# Nanobody design against a SiaC family regulatory phosphoprotein

Target, a SiaC family regulatory phosphoprotein from Reichenbachiella sp.: MKINSDTNLYYLNPTGSTPSIRIDSKLGVLEISGVSAPDDPLSFYGHLYTLLSKFEEEELQVIDVKIALKKIIDSQSYLFILIKRLISFSKAGKQINISWYYEKNAEEILLTGKDISQQYNYPFQFKEVFKINYELLKAG

Starting nanobody, numbered sequentially along the chain: QVQLVESGGGLVRTGGSLRLSCAASGSSLSYLIIKWYRQAPGLQREWIATILNPRYKVYASSVEGRFTGSRENEETVYLYLNNLEPEDTAVYYCEVFSLRTMEDYWGQGTQVTVSS

Predicted structure:
């Protein structure tokens, strides 16, 4: 017998232009860390959007979302779409906690998070850090 | 503008198979995410499958291994229902979401009834 461990778990290694992704739909975890500058942002974020459907399967869940991007290039609208999808789970009774990490002096990143939070009238926790790398979220 | 029509529902005996279809008119299914839901009388709507393209598909645990989604062309998506049980009796809906316009479209549903 082989346990199908990939139905609830997903991990993508980062590249110089794409962030790392970690999803655990049973524990209610989504972590996005690194650089968001994909060559094909529609395909990249479309796949991620598709994977989020596994959160619909779990009842009465807290979803902890951690977004730690040091650069966002030509993909800001897809982050709006992704976060809209995540917030929509609250209508089904889930609690959605969004933590937005930004490096000190990375004003563009901080403002992007604030713009998304304001557009959807949904509170984020903004967390200033010294440096973003994939190990930052691993410690939490 | 996308308009959706589901078809392929019907009455089938336990252990049988059906093929549901969701056809778009007025637009292509490119860059659309297809989601399948079902709703039995008196119960909450249940997500069962999400399909972006032949490579990226996700299924609910309750149907994985028995149901298979397929995107055969730019106008039609299929959901193959195998090894059906009475518990699969429901109205099946497709929903299409456009990543380009952020718009949702729903079909009217197709009834699947599984008899013992």
């Amino acid at each position: 017998m082989k346990i199908n461990s990939d139905t609830n778990l997903y991990y993508l290694n980062p590249t110089g232009s794409t962030p790392s992704i970690r999803i655990d739909s049973k524990l209610g975890v989504l972590e996005i860390s690194g650089v968001s500058a994909p060559d094909d942002p529609l395909s990249f974020y479309g796949h991620l959007y598709t994977l989020l459907s596994k959160f619909e399967e779990e009842e009465l869940q807290v979803i902890d979302v951690k977004i730690a991007l040091k650069k966002i290039i030509d993909s800001q609208s897809y982050l709006f779409i992704l976060i809209k999808r995540l917030i929509s789970f609250s209508k089904a009774g889930k609690q959605i906690n969004i933590s937005w990490y930004y490096e000190k002096n990375a004003e563009e990143i901080l403002l992007t998070g604030k713009d998304i939070s304001q557009q959807y009238n949904y509170p984020f926790q903004f967390k200033e850090v010294f440096k973003i790398n994939y190990e930052l979220l691993k410690a939490g | 503008q996308v308009q959706l029509v589901e078809s392929g529902g019907g009455l089938v005996r336990t252990g049988g198979s059906l093929r549901l279809s969701c056809a778009a008119s007025g637009s292509s299914l490119s860059y659309l995410i297809i989601k399948w839901y079902r709703q039995a009388p008196g119960l909450q709507r249940e997500w069962i499958a999400t399909i972006l393209n032949p490579r990226y598909k996700v299924y609910a645990s309750s149907v994985e291994g028995r149901f298979t989604g397929s995107r055969e062309n730019e106008e039609t998506v299929y959901l193959y229902l195998n090894n059906l049980e009475p518990e699969d009796t429901a109205v099946y809906y497709c929903e299409v979401f456009s990543l380009r316009t952020m718009e949702d479209y729903w079909g009217q549903g197709t009834q699947v009834t599984v008899s013992s």

All structures and outcomes here are computer predictions, and none has been confirmed by experiment.

## Round 1

What does I33P, in CDR1, do to the starting design?

Result: It scores below the start, which remains the parent. Ile33 packs against the target's Tyr49, whereas proline only grazes the target's Gly46 and Thr50. The binder's Phe97 also leaves Tyr49. New contacts, including a salt bridge from binder Lys35 to target Glu56, apparently cannot make up for uncovering that ring.

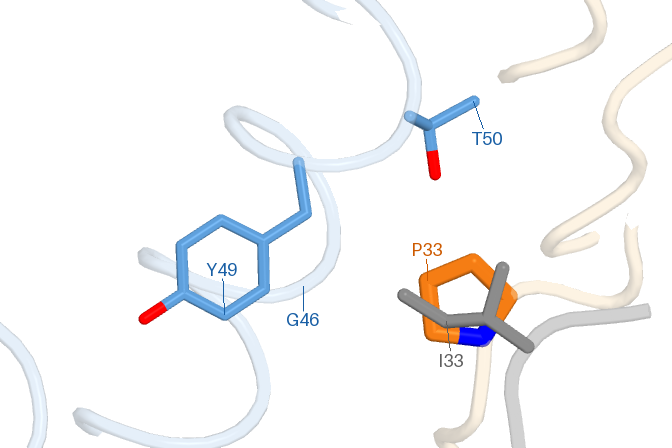
I33P near target Gly46, Tyr49 and Thr50, with the old side chain gray, the new one orange and target residues blue. Here and below, any dashes link polar atoms that lie close in one sampled model; the text follows the consensus of the predictions, so the two can differ.

## Round 2

How do the CDR3 swaps F97R and L99S fare together?

Result: Computed binding goes down sharply, and no reliable pose emerges. In the parent, Phe97 and Leu99 cover the target's Leu42, Tyr49 and Ile81 between them. Charged arginine and small, polar serine probably suit this greasy patch poorly, though their effects cannot be separated.

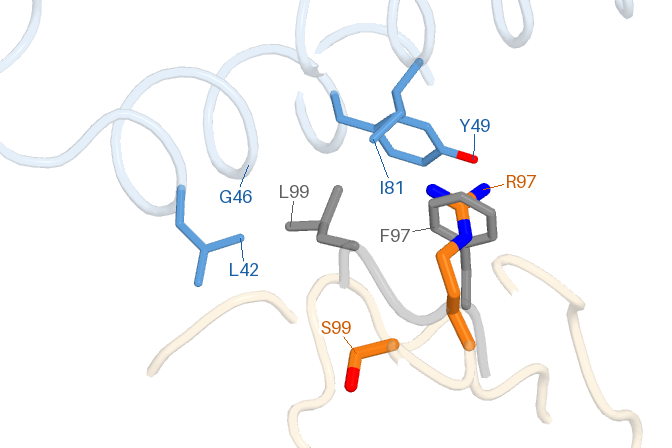
F97R and L99S overlaid on the parent's pose, with target Leu42, Gly46, Tyr49 and Ile81.

## Round 3

What happens with Y31T in CDR1, plus L52V and Y59W in CDR2?

Result: The variant scores far below the parent, with its placement uncertain. Binder Tyr31 and Leu52 rest on the target's Leu42 and Gly46, respectively, and shorter replacements may not reach. Binder Tyr59 hydrogen-bonds to target Lys54 through a backbone link, which says little about tryptophan's effect.

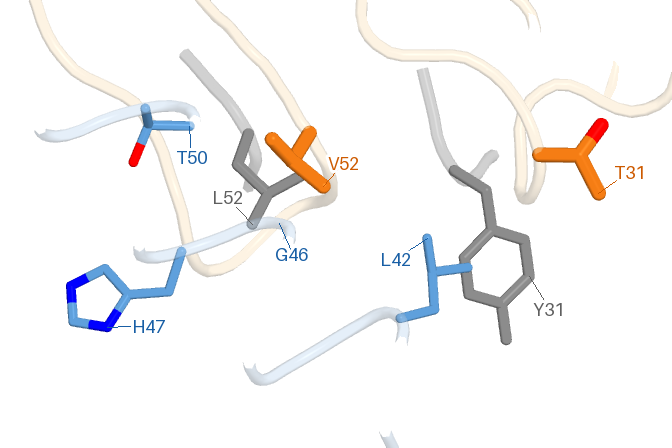
L52V and Y31T beside target Leu42, Gly46, His47 and Thr50.

## Round 4

How does the combination of Y31W, V58Y and L99I compare?

Result: Computed binding goes down steeply, leaving no trustworthy pose. The parent's Val58 sits against target Thr50, Leu51 and Lys54, where tyrosine could be too bulky. The other swaps reshape side chains that touch target Leu42, so any of the three could contribute.

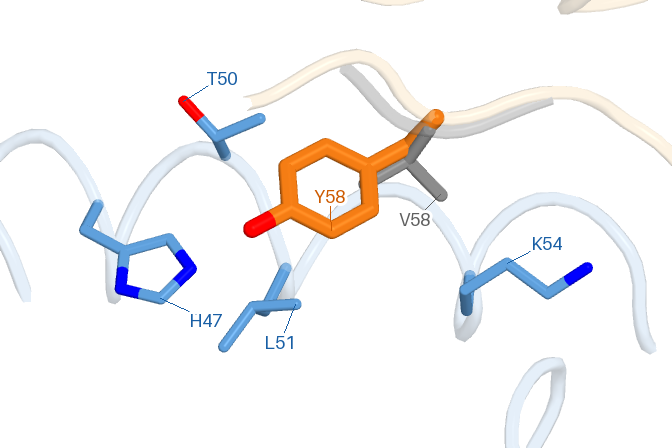
V58Y superimposed on the parent's pose, near target His47, Thr50, Leu51 and Lys54.

## Round 5

What follows from pairing Y59N in CDR2 with L99Q in CDR3?

Result: The pair scores far below the parent and cannot be placed with confidence. Glutamine brings a polar amide to where Leu99 meets target Leu42 and Tyr49, a plausible cost. Asparagine could in principle keep the backbone bond to target Lys54, but its effect is not isolated.

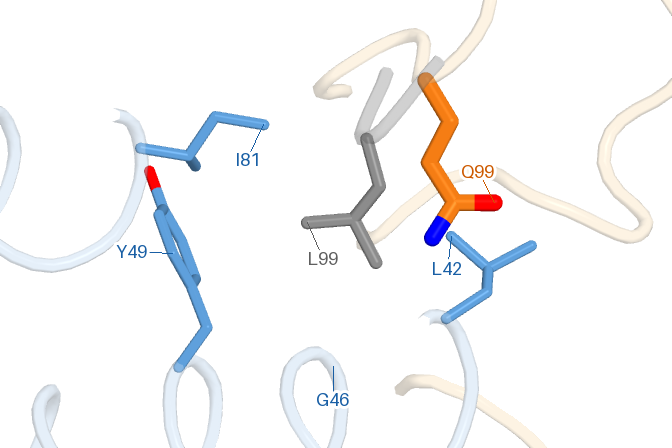
L99Q laid over the parent's pose, with target Leu42, Gly46, Tyr49 and Ile81.

## Round 6

What is the effect of V58F in CDR2 with F97I in CDR3?

Result: Computed binding goes down a long way, and the pose is unresolved. Both positions stay hydrophobic, so shape may be the issue. A ring replaces compact Val58 against the target's helix, while the ring that lies on target Tyr49 and Ile81 is removed.

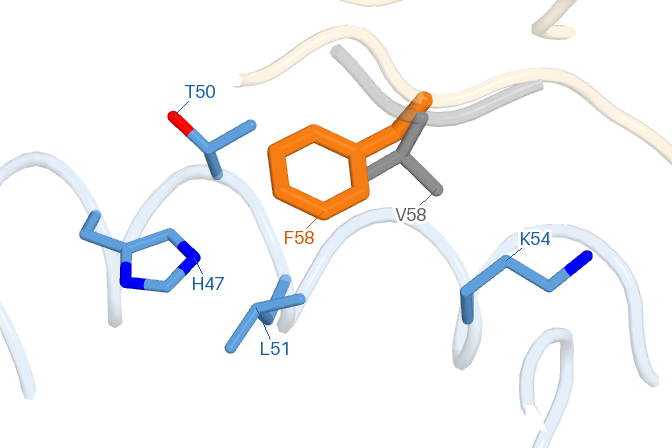
V58F set on the parent's pose, beside target His47, Thr50, Leu51 and Lys54.

## Round 7

What does D104E, in CDR3, do?

Result: It scores about level with the parent, which is kept. Neither acid has a stable contact with the target, consistent with the extra length mattering little. The binder's Met102 slips off target Lys84 at no evident cost.

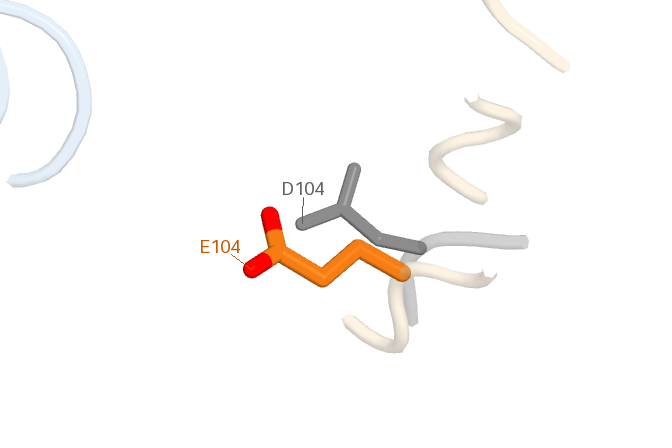
D104E, with no target residue near enough to draw.

## Round 8

How do L99M and E103D, both in CDR3, perform?

Result: The variant scores above the parent and takes its place. Met99 keeps leucine's contacts with target Leu42 and Tyr49 and adds Tyr45, Gly46 and Ile81. Binder Leu52 gains target His47, while binder Val58 loses target Lys54. Position 103 makes no lasting contact either way, so methionine's flexible reach is the likelier cause, though it is not tested alone.

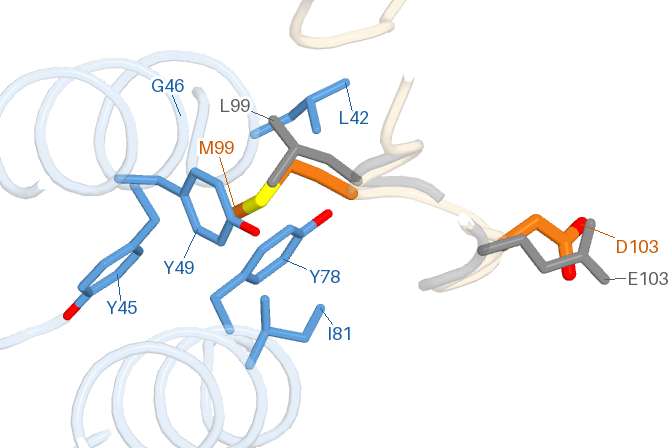
L99M and E103D, with target Leu42, Tyr45, Gly46, Tyr49, Tyr78 and Ile81.

## Round 9

What happens with Y56I in CDR2?

Result: Computed binding goes up, and this becomes the parent. Tyrosine packs on the target's His47; isoleucine keeps that contact and also meets the target's Thr50. A compact, branched side chain seems to fit this stretch of helix more closely than the ring does.

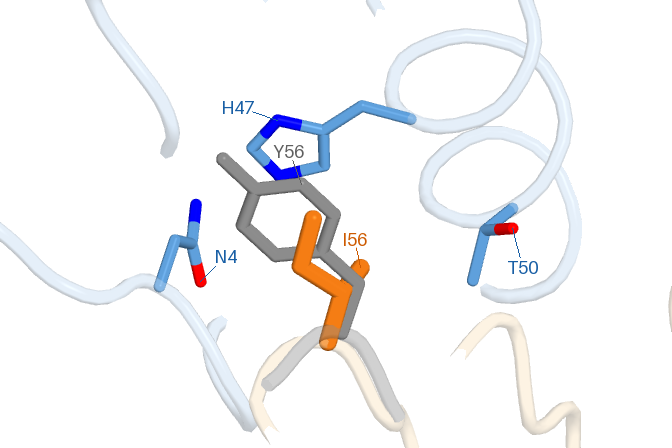
Y56I near target Asn4, His47 and Thr50.

## Round 10

How does I33F in CDR1 fare alongside R55N in CDR2?

Result: The pair scores below the parent. Phe33 still packs on target Tyr49, and Asn55 merely brushes target Met1, where arginine had no stable partner. Elsewhere, binder Leu52, Phe97 and Met99 lose target His47, Tyr49 and Tyr45, respectively, although binder Leu32 and Val58 gain contacts. The larger ring may unsettle its neighbors, but R55N could share the blame.

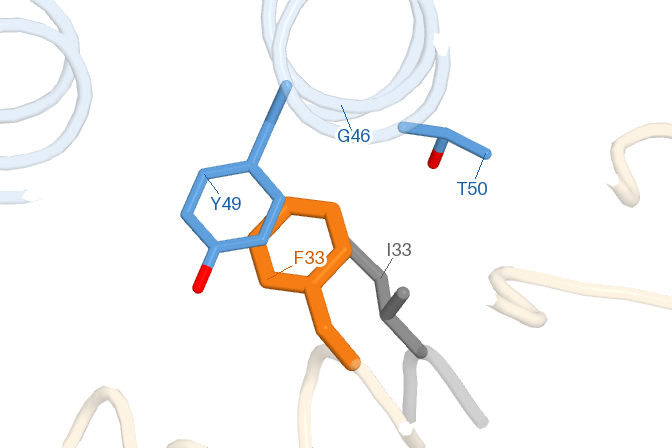
I33F beside target Gly46, Tyr49 and Thr50.

## Round 11

What comes of M102L in CDR3?

Result: Computed binding is essentially unchanged, so the parent stays. Leucine rests on the target's Ile81 as methionine does, suggesting that either chain serves. Binder Met99 loses its contact with target Gly46 without a noticeable penalty.

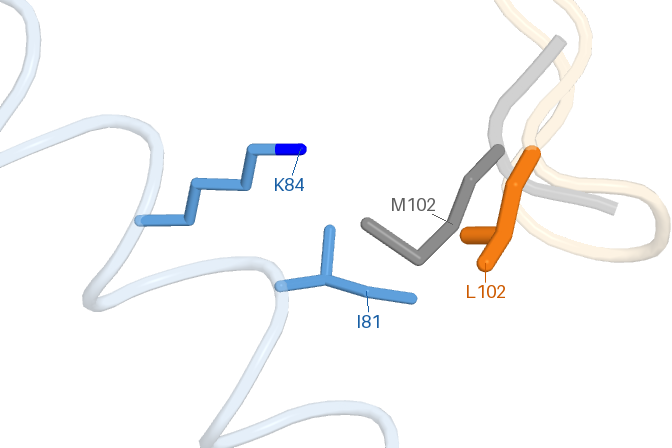
M102L next to target Ile81 and Lys84.

## Round 12

How do T50D and L52I in CDR2 combine with F97Y in CDR3?

Result: They score far below the parent, and the model finds no dependable pose. The binder's Thr50 packs on the target's Thr50 and hydrogen-bonds to its Ser53, a snug setting where a charge may be costly. The other swaps move a branch point beside target Gly46 and His47 and add a hydroxyl near target Tyr49 and Ile81. No single culprit can be named.

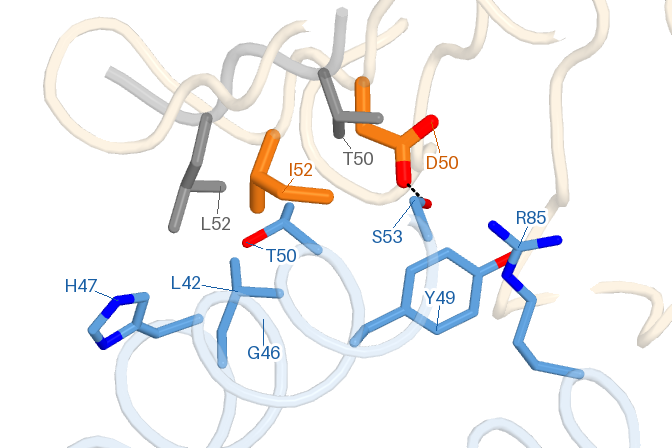
T50D and L52I, with target Leu42, Gly46, His47, Tyr49, Thr50, Ser53 and Arg85.

## Round 13

What do L52Y, F97Y and R100L do together?

Result: Computed binding goes down heavily, with no settled pose. Tyrosine may be too large for binder Leu52's place against target Gly46 and His47, while Arg100 only skims target Leu42 in the parent. F97Y is shared with the previous round, which makes it a suspect without establishing its role.

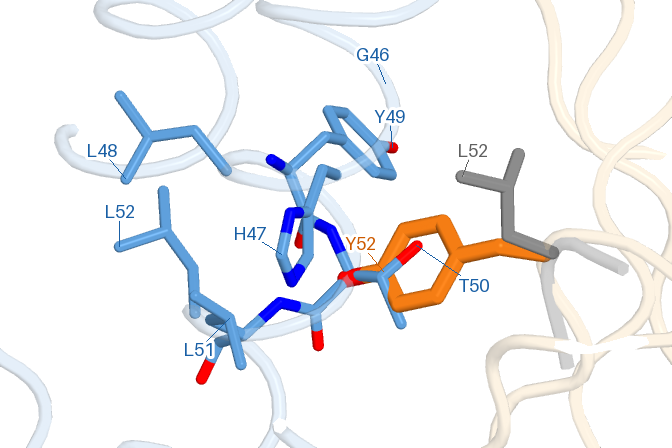
L52Y overlaid on the parent's pose, with the target's stretch from Gly46 to Leu52.

## Round 14

How does I33R, in CDR1, compare with the parent?

Result: It scores far below, and no convincing pose is found. This swap alone puts a long, charged chain where isoleucine meets target Tyr49. Taken with the proline and phenylalanine variants, it suggests that the site needs both isoleucine's nonpolar character and its shape.

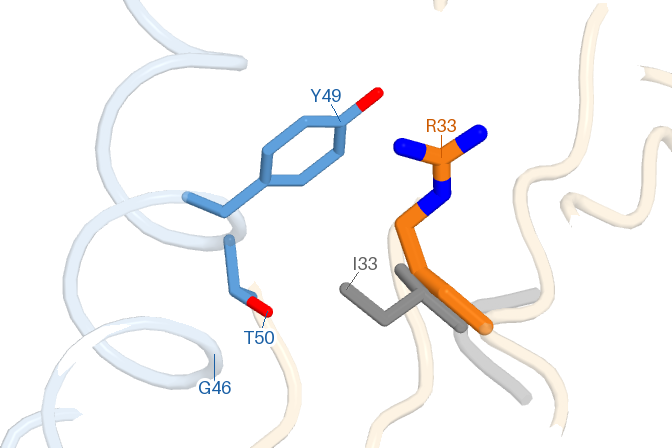
I33R placed on the parent's pose, near target Gly46, Tyr49 and Thr50.

## Round 15

What happens with L32Y, I56V and M102E, one in each CDR?

Result: Computed binding goes up, and all three swaps pass into the new parent. Glu102 keeps methionine's packing on target Ile81 and adds a salt bridge to target Lys84. Val56 retains target His47 and Thr50, position 32 has no steady contact before or after, and binder Met99 leaves target Gly46. The salt bridge is the most plausible source of the gain, though it is not isolated.

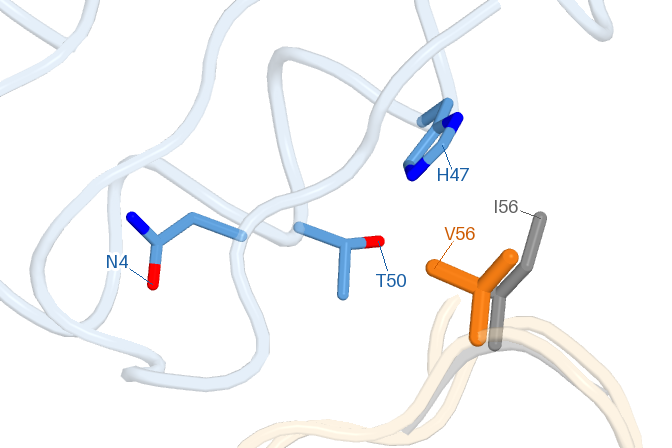
I56V beside target Asn4, His47 and Thr50.

## Round 16

What does T50L, in CDR2, do?

Result: This single swap scores far below the parent and leaves the pose in doubt. Leucine lacks the hydroxyl that bonds to target Ser53 and brings more bulk against target Thr50. Together with the aspartate variant, this points to a need for a small, uncharged hydrogen-bonding side chain.

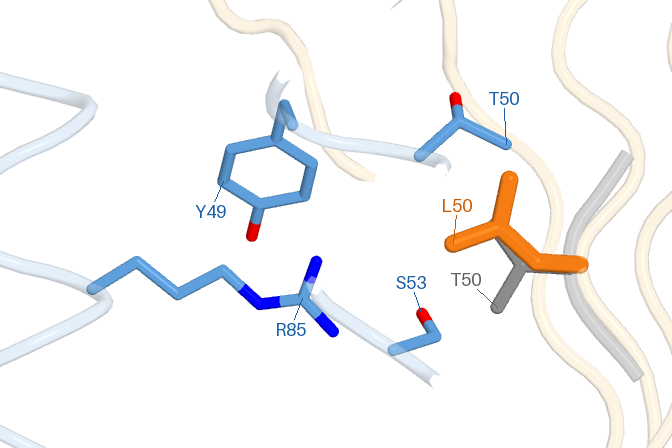
T50L superimposed on the parent's pose, with target Tyr49, Thr50, Ser53 and Arg85.

## Round 17

How do the CDR3 swaps M99V, R100E and E102W fare?

Result: Computed binding goes down sharply. Compared with the parent's Met99, valine keeps target Tyr49 and Tyr78 but trades Tyr45 and Ile81 for Leu42 and Gly46. Glu100 packs on target Leu42, as arginine does. Trp102 touches target Ile81 and Lys84 but cannot form the salt bridge. These losses may outweigh the gains elsewhere, which include a bridge from binder Lys35 to target Glu56.

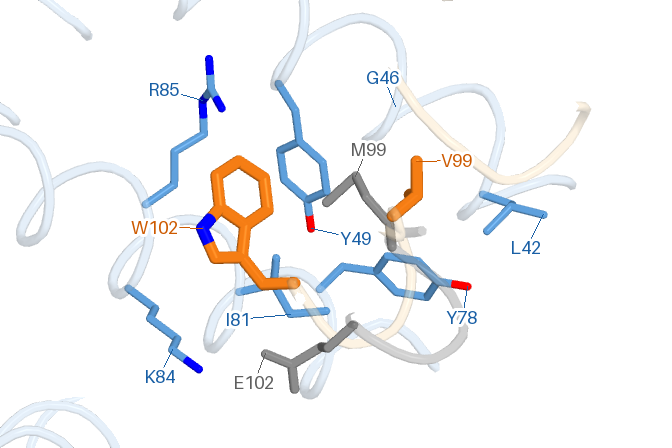
M99V and E102W, with target Leu42, Gly46, Tyr49, Tyr78, Ile81, Lys84 and Arg85.

## Round 18

What follows from K35E in CDR1 with M99Y and R100F in CDR3?

Result: The variant scores far below the parent and has no reliable pose. Binder Lys35 lies near the like-charged target Arg85, so glutamate looks attractive, but the lysine also hydrogen-bonds to target Tyr49. Rigid rings may crowd Met99's hydrophobic niche and Arg100's place on target Leu42. The charge reversal cannot be judged separately.

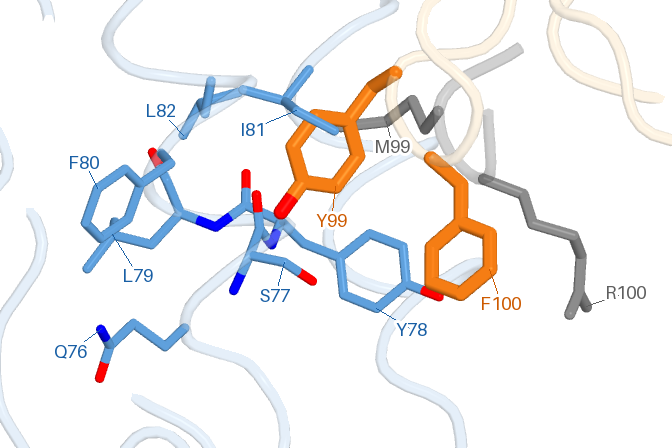
M99Y and R100F laid over the parent's pose, with the target's stretch from Gln76 to Leu82.

## What the predictions favor

The best design comes from round 15 and carries L32Y, Y56V, L99M, M102E and E103D. It scores far above the start, with a confidently predicted interface.

Its sequence: QVQLVESGGGLVRTGGSLRLSCAASGSSLSYYIIKWYRQAPGLQREWIATILNPRVKVYASSVEGRFTGSRENEETVYLYLNNLEPEDTAVYYCEVFSMRTEDDYWGQGTQVTVSS

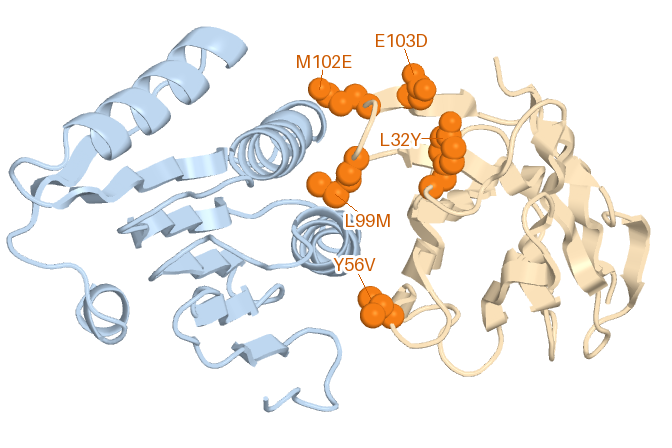
The final complex, with the target pale blue, the binder pale orange and side chains that differ from the start as orange spheres.

The predictions favor close hydrophobic packing around the target's Tyr49 and Ile81. Binder Ile33 covers Tyr49, Phe97 touches both, and flexible Met99 extends the patch to target Tyr45 and Tyr78. At the edge, binder Glu102 combines packing on Ile81 with a salt bridge to target Lys84.

Against the target's His47 and Thr50, the favored CDR2 side chains are aliphatic: leucine at 52, isoleucine or valine at 56, and valine at 58. Binder Thr50 supplies a small hydroxyl-bearing partner for target Ser53. The framework's Tyr37, Trp47 and Ser61 hold the target's Ser53 to Glu57 region, but are never varied.

The clearest things to avoid are proline or arginine at binder position 33 and leucine at 50. Replacing Phe97, placing rings at 52 or 58, and putting polar residues at 99 also score poorly, though only in combinations, so those warnings are less certain.